Designing a minibinder against TusA

A cysteine in a loop, just ahead of a helix bearing methionines and charged side chains, marks this site on the sulfur carrier protein TusA from Gilliamella. Nothing here is measured in a lab: structures and outcomes alike are computed predictions.

Target sequence: MKADKELNTTGLRCPEPIMMVRKTMRELAVGQVLLVIADDLATTRDIPSFCRHMDHELLSSQIECPPFYYWIKKMH

Starting binder, 70 residues: RHPMPFDLKDPRQKERFFRYMVRQLRKRIRRDGEAARRWLRVFLRLKRKYPDDPELLEDFYDFYFQQFGQ

This is the structural model for those sequences.
Amino acid sequence: MKADKELNTTGLRCPEPIMMVRKTMRELAVGQVLLVIADDLATTRDIPSFCRHMDHELLSSQIECPPFYYWIKKMH
Amino acid sequence: RHPMPFDLKDPRQKERFFRYMVRQLRKRIRRDGEAARRWLRVFLRLKRKYPDDPELLEDFYDFYFQQFGQ
């Protein structure tokens, strides 16, 4: 899946990955896709929760084993 | 969603927010231990690295209370 921007948060632990995701998402234009790469298990909960709270679309995720991958579309 | 009671564009309120958050995080460390200490380290790092980004501190506030507060 294609992305307009990549954010690598491997080595970081909660709350830092989600802080970086929130900051990076503000930099995107509507319709752009962010790829987040993570290895903190907390992101498997925190990123879907962020997407629901901010009304962004989680297009896809790969979380069977680390590193985890999340494709997030900026919806507004 | 936790409404921010401080206007972080005002330097006096920003300083009050900083002291408030450090106090909250220290209370959490006494209750929850080492995991909460990481939240304090991250808060201080974000303040240091991004001093002109009040939205990031608001994001931290919102996420902190989503995880631990009412």
């Amino acid at each position: 899946m294609k992305a307009d921007k990549e954010l690598n948060t491997t080595g970081l632990r909660c709350p830092e990955p989600i802080m970086m995701v929130r900051k990076t998402m503000r930099e995107l234009a509507v319709g752009q896709v962010l790829l987040v790469i993570a290895d903190d298990l907390a992101t498997t909960r925190d990123i879907p929760s962020f997407c629901r709270h901010m009304d962004h679309e989680l297009l896809s995720s790969q979380i069977e084993c680390p590193p985890f991958y999340y494709w997030i579309k900026k919806m507004h | 969603r936790h409404p921010m009671p401080f206007d972080l564009k005002d330097p006096r309120q920003k300083e009050r927010f900083f002291r408030y958050m450090v106090r909250q995080l220290r209370k959490r460390i006494r209750r929850d231990g080492e995991a909460a200490r990481r939240w304090l380290r991250v808060f201080l790092r974000l303040k240091r690295k991004y001093p002109d980004d009040p939205e990031l501190l608001e994001d931290f506030y919102d996420f902190y209370f989503q995880q631990f507060g009412q």

The binder meets the site with helix 2, helix 3 and the loop between them. Residues are the binder's unless marked as the target's. Each variant is built on and compared with the reference, the best design so far, and its mutations carry forward only if it becomes the new reference.

1. Do R38S, W39Y, V42T and Y50F improve the fit to the target? Result: Yes, predicted binding improves, making this the reference. On helix 2, S38 gives up target R13 but keeps the hydrogen bond to the target's C14 backbone, while Y39 and T42 retain their predecessors' contacts. In the loop, F50 adds target M20, which may suit its less polar ring, though no single mutation can be credited.

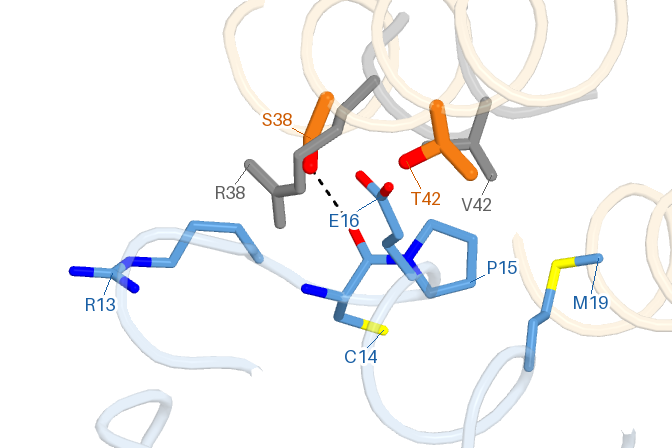
V42T and R38S near target R13, C14, P15 and E16, with old side chains gray, new ones orange and target residues blue. Each close-up shows one of several predicted models, with close polar atoms joined by dashes; some don't hold up in repeat predictions, and the text doesn't count them.

2. Would R45Y, L46F, L56S and F60L hurt binding? Result: Yes, they are predicted to hurt. Y45 loses the salt bridge to target E16, and S56 trades packing against target M19, M20 and K23 for a hydrogen bond to target R26. F46 gains target M20, apparently too little compensation.

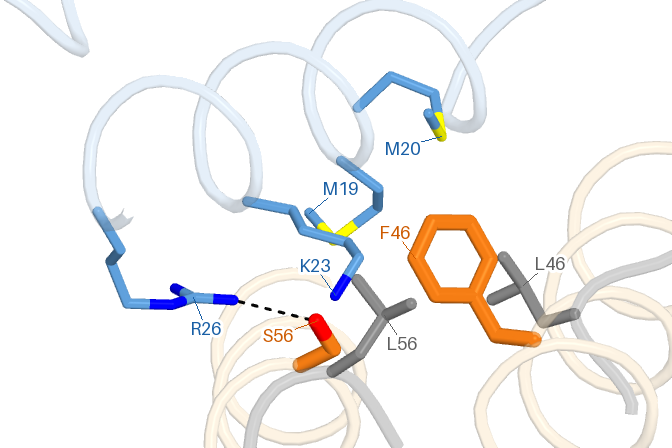
L56S and L46F beside target M19, M20, K23 and R26.

3. Good or bad for binding: D53N with F63W? Result: Bad, by a large predicted margin. Neutral N53 loses the loop's salt bridge to target K23. On helix 3, W63 keeps target P15 and M19 but loses target I18 and R22, suggesting that the bigger ring fits less well.

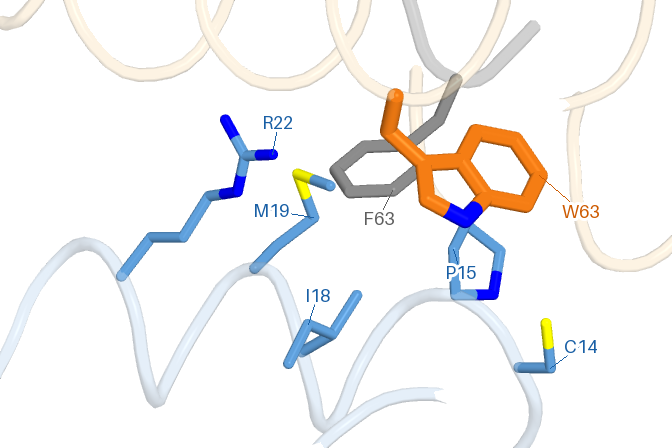
F63W among target P15, I18, M19 and R22.

4. Do R45H, F50L, E55D and F63H raise, lower or preserve binding? Result: They lower predicted binding sharply. H45 and L50 make no lasting contact, and the shorter D55 loses the salt bridge to target R26. The more polar H63 touches target I18 and D46 but leaves target P15, M19 and R22.

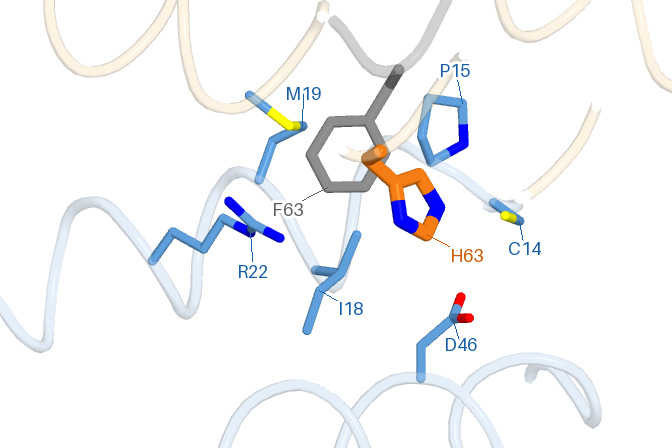
F63H with target P15, I18, M19, R22 and D46.

5. Do R45P and F50V make the interface more complementary? Result: No, modelled binding is far worse, and the binder cannot be placed reliably. Proline removes the charge that pairs with target E16 and may distort helix 2, while valine may be too short to reach target M20 and K23.

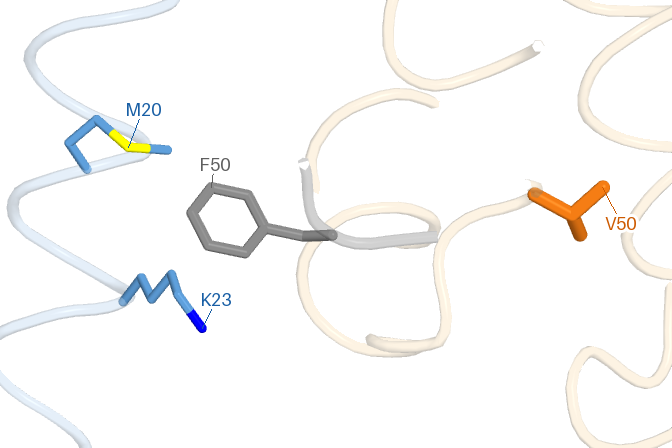
F50V overlaid on the reference pose, near target M20 and K23.

6. Would R45I, D53E, E55W and D59Q weaken the binder's hold? Result: Yes, a large loss is predicted, with no dependable arrangement of the complex. Three mutations remove charges that pair with target E16, R22 and R26, a plausible cause.

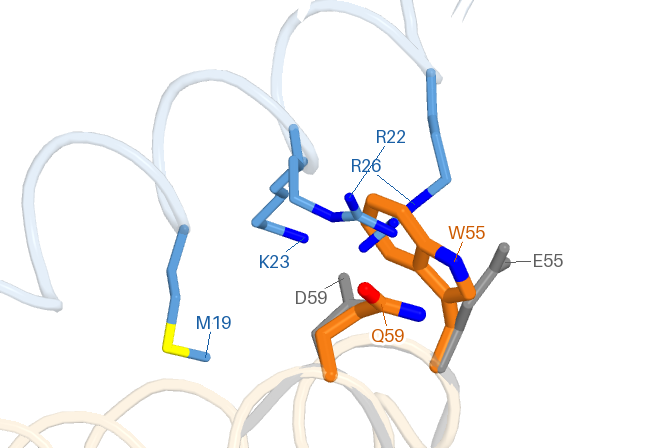
E55W and D59Q overlaid on the reference pose, near target R22 and R26.

7. Are A35R and E55L good or bad for binding? Result: Good, by prediction, and this becomes the reference. L55 on helix 3 gives up the salt bridge to target R26 but still rests against it, perhaps along the arginine's hydrocarbon stem. Position 35 has no stable contact before or after, so the contacts do not clearly explain the gain.

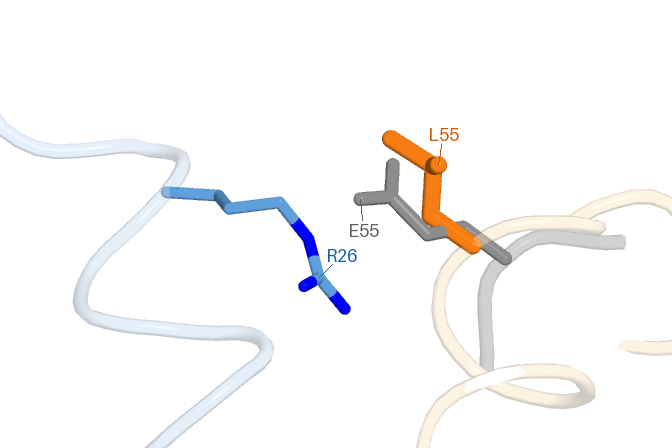
E55L beside target R26.

8. Do L46F and G69L strengthen, weaken or preserve binding? Result: They greatly weaken predicted binding. F46 on helix 2 extends from target M19 to target E16 and M20, while position 69 stays off the interface. Nearby, Y39 loses target C14, F50 loses target M20 and L56 loses target M19, but these shifts leave the size of the drop unexplained.

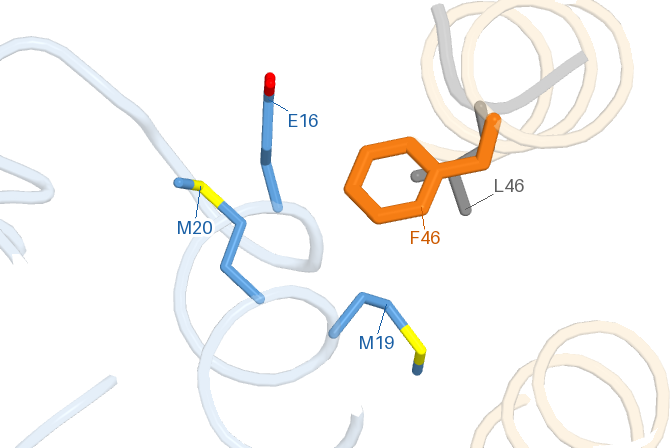
L46F against target E16, M19 and M20.

9. Do Y39R, F50M, L55E and F63I improve the fit? Result: No, computed binding falls steeply, and the binder's placement is uncertain. Three aromatic rings disappear together, probably stripping cover from the nonpolar surface around target P15, I18, M19 and M20.

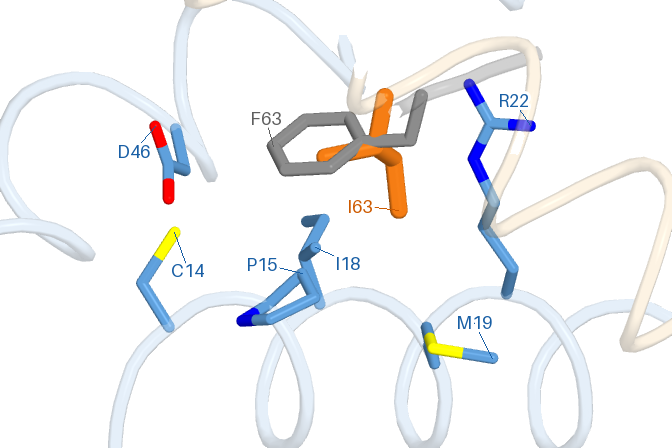
F63I with target C14, P15, I18 and M19.

10. Would Q24R, L46F, L55E and F63A hurt binding? Result: Yes, they are predicted to hurt badly. F63 lies against target C14, P15, I18, M19 and D46, whereas A63 only grazes target M19. That loss likely outweighs the wider reach of F46 and the restored salt bridge from E55 to target R26. R24 makes no lasting contact.

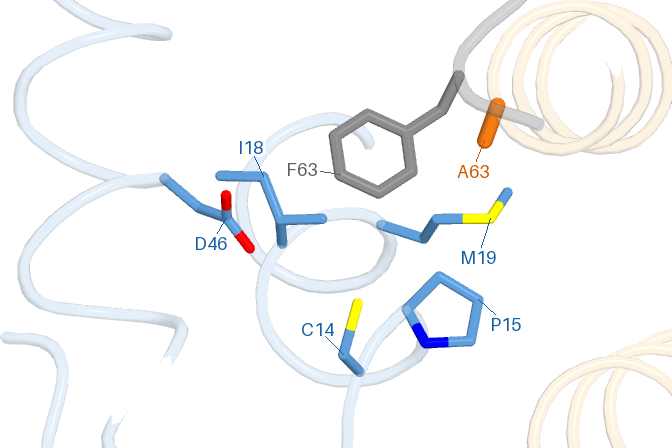
F63A among target C14, P15, I18, M19 and D46.

11. Good or bad for binding: S38W, R45K, L46M and F50I? Result: Very bad, in a prediction that yields no trustworthy complex. Tryptophan may crowd the target's C14 loop, and isoleucine may cover target M20 less well than a ring, but neither idea is tested alone.

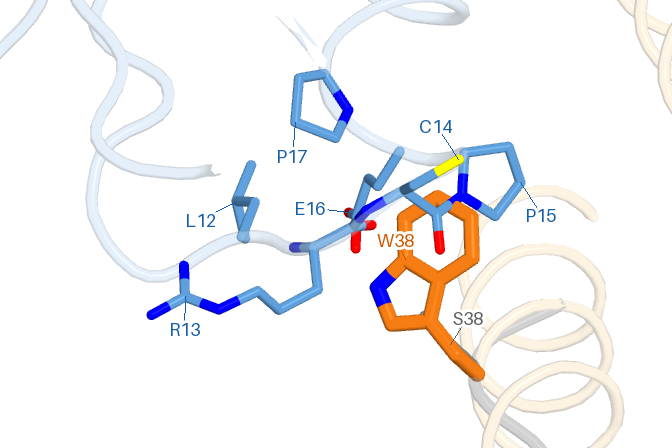
S38W overlaid on the reference pose, near target R13, C14 and P15.

12. Do V22E, S38R, L46F and F50Y raise, lower or preserve affinity? Result: They lower predicted affinity. R38 regains target R13, F46 adds target E16 and M20, Y50 keeps the contacts of F50, and E22 stays off the interface. Y39, D59 and F60 each lose some packing, so the contacts offer no clear cause.

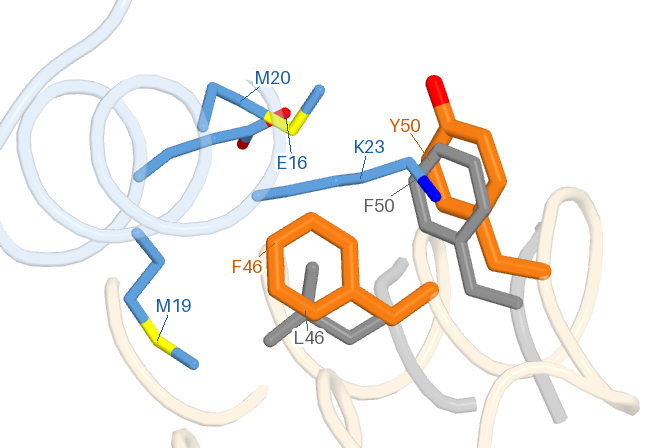
L46F and F50Y beside target E16, M19, M20 and K23.

13. Do S38Y, F50E, D59Y and F60L improve complementarity? Result: No, expected binding is much worse, with no settled position for the binder. D59Y removes the acid that bridges target R22 and R26, while F50E and F60L remove rings from the target's methionines. Either kind of loss could matter.

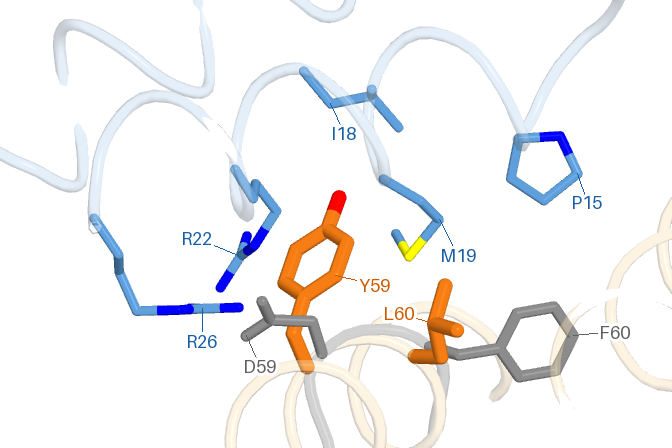
D59Y and F60L overlaid on the reference pose, near target P15, M19, R22 and R26.

14. Would Y39I, R45Q, L55Q and F63V loosen the binder's grip? Result: Yes, severely, according to the prediction, which leaves the binding geometry unresolved. Glutamine cannot form a salt bridge with target E16, and I39 and V63 probably cover less around target P15 than the rings they replace.

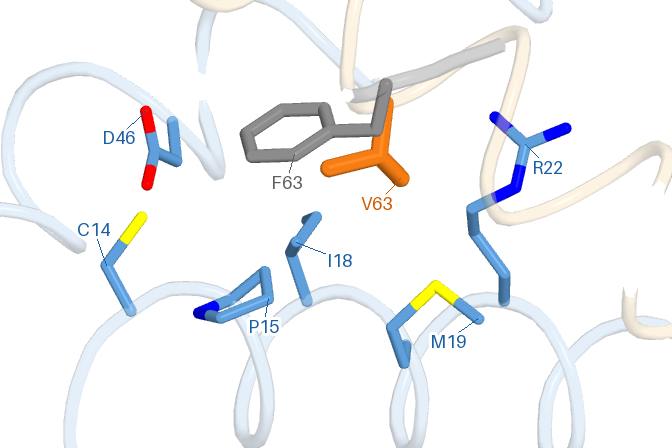
F63V with target C14, P15, I18 and M19.

15. Are K9R, Y39H, L55Q and F63A good or bad for binding? Result: Bad, with a large computed loss. H39 and Q55 keep the old contacts and R9 has no steady one, but A63 merely brushes target P15, I18 and M19. The binder shifts, F50 and D53 lose their partners, and R35 approaches the target's R45, a likely repulsion.

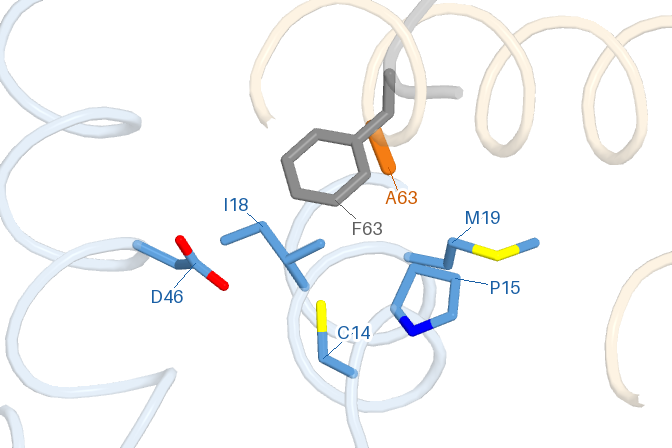
F63A near target P15, I18, M19 and D46.

16. Do S38A, R41E, L55K and F63L increase, reduce or preserve binding? Result: They reduce modelled binding greatly. A38 loses the hydrogen bond to target C14, E41 loses a faint touch on target R13, and K55 sets a like charge against target R26. L63 keeps target I18 and M19 and adds target R22, but leaves target C14, P15 and D46.

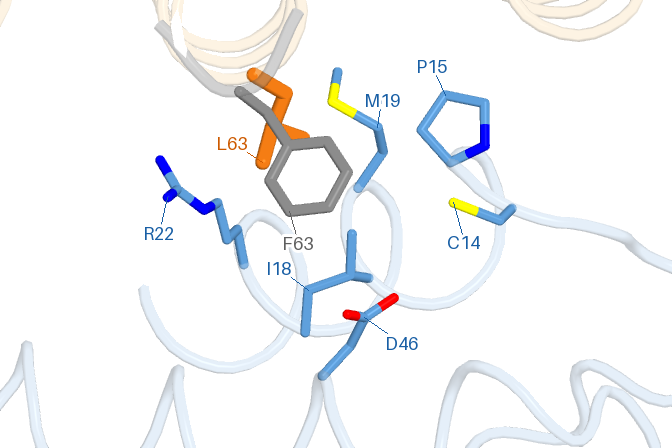
F63L among target P15, I18, M19 and R22.

17. Do D32H, L46F, Q67A and G69L improve the fit? Result: Yes, predicted binding improves, making this the reference. F46 spans target E16, M19 and M20, R45 adds packing against target E16, and F63 gains target R22. H32, A67 and L69 make no stable contact. Since L46F and G69L fare far worse in variant 8, the difference lies with D32H, Q67A or both, for reasons the contacts do not settle.

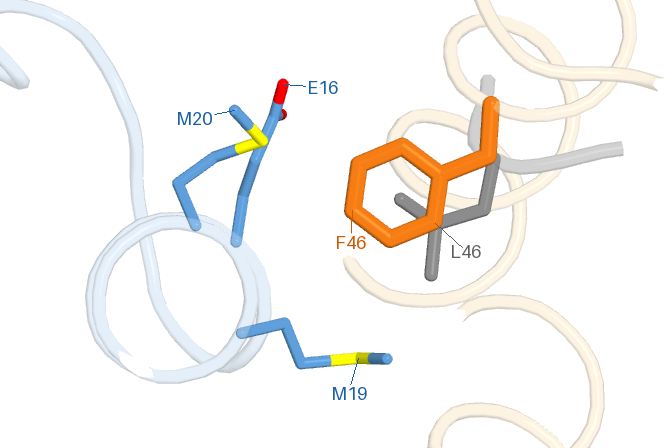
L46F beside target E16, M19 and M20.

18. Would R45L, F50H, L55F and L56D hurt binding? Result: Yes, they are expected to hurt greatly, and no reliable complex emerges. L45 cannot pair with the charge of target E16, while H50 and D56 bring polar groups to positions that supply nonpolar packing, which may add to the loss.

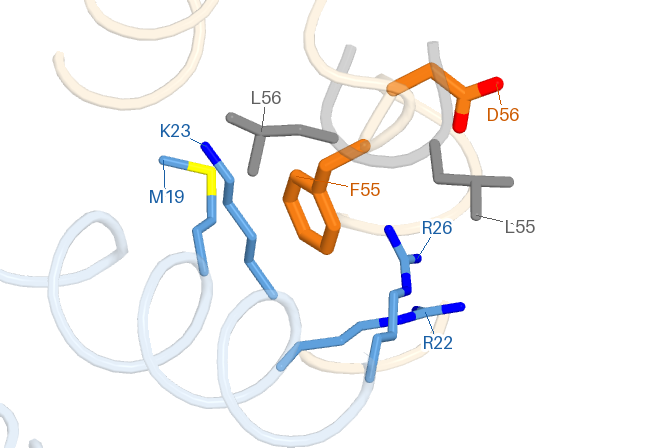
L55F and L56D overlaid on the reference pose, near target M19, K23 and R26.

The best design is variant 17, predicted to bind far better than the start. It carries D32H, A35R, R38S, W39Y, V42T, L46F, Y50F, E55L, Q67A and G69L.

Final sequence: RHPMPFDLKDPRQKERFFRYMVRQLRKRIRRHGERARSYLRTFLRFKRKFPDDPLLLEDFYDFYFQAFLQ

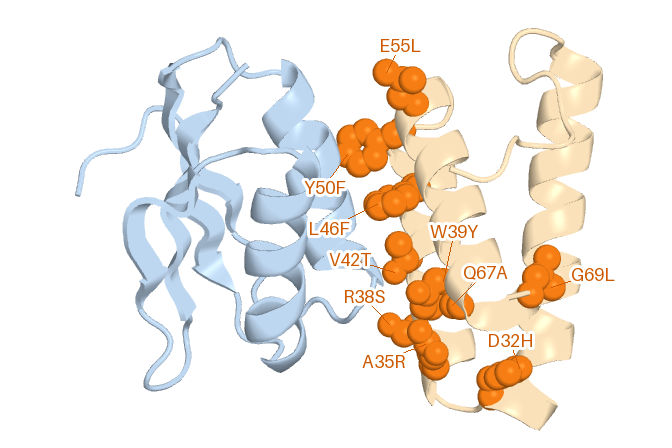
The final complex, with the target pale blue, the binder pale orange and side chains that differ from the start as orange spheres.

What does this target want from a binder? The predictions favor an aromatic cover over target P15, I18, M19 and M20, supplied by Y39, F50, F60 and F63. Position 46 takes leucine or phenylalanine, with the ring succeeding in only one combination. Around this core they favor matched charges: R45 with target E16, D53 with target K23, and D59 with target R22 and R26. Small polar S38 and T42 sit by the target's C14 to E16 stretch, while leucines at 55 and 56 lie against target R26 and K23, so not every nearby position needs a salt bridge.

The predictions argue against replacing F63 or R45, putting anything but phenylalanine at 50, neutralizing D53 or D59, shrinking F60 or making L56 polar. Every variant that makes one of these changes fares worse, although each carries other mutations too, so the case is firmest at the often-tested positions 45, 50 and 63.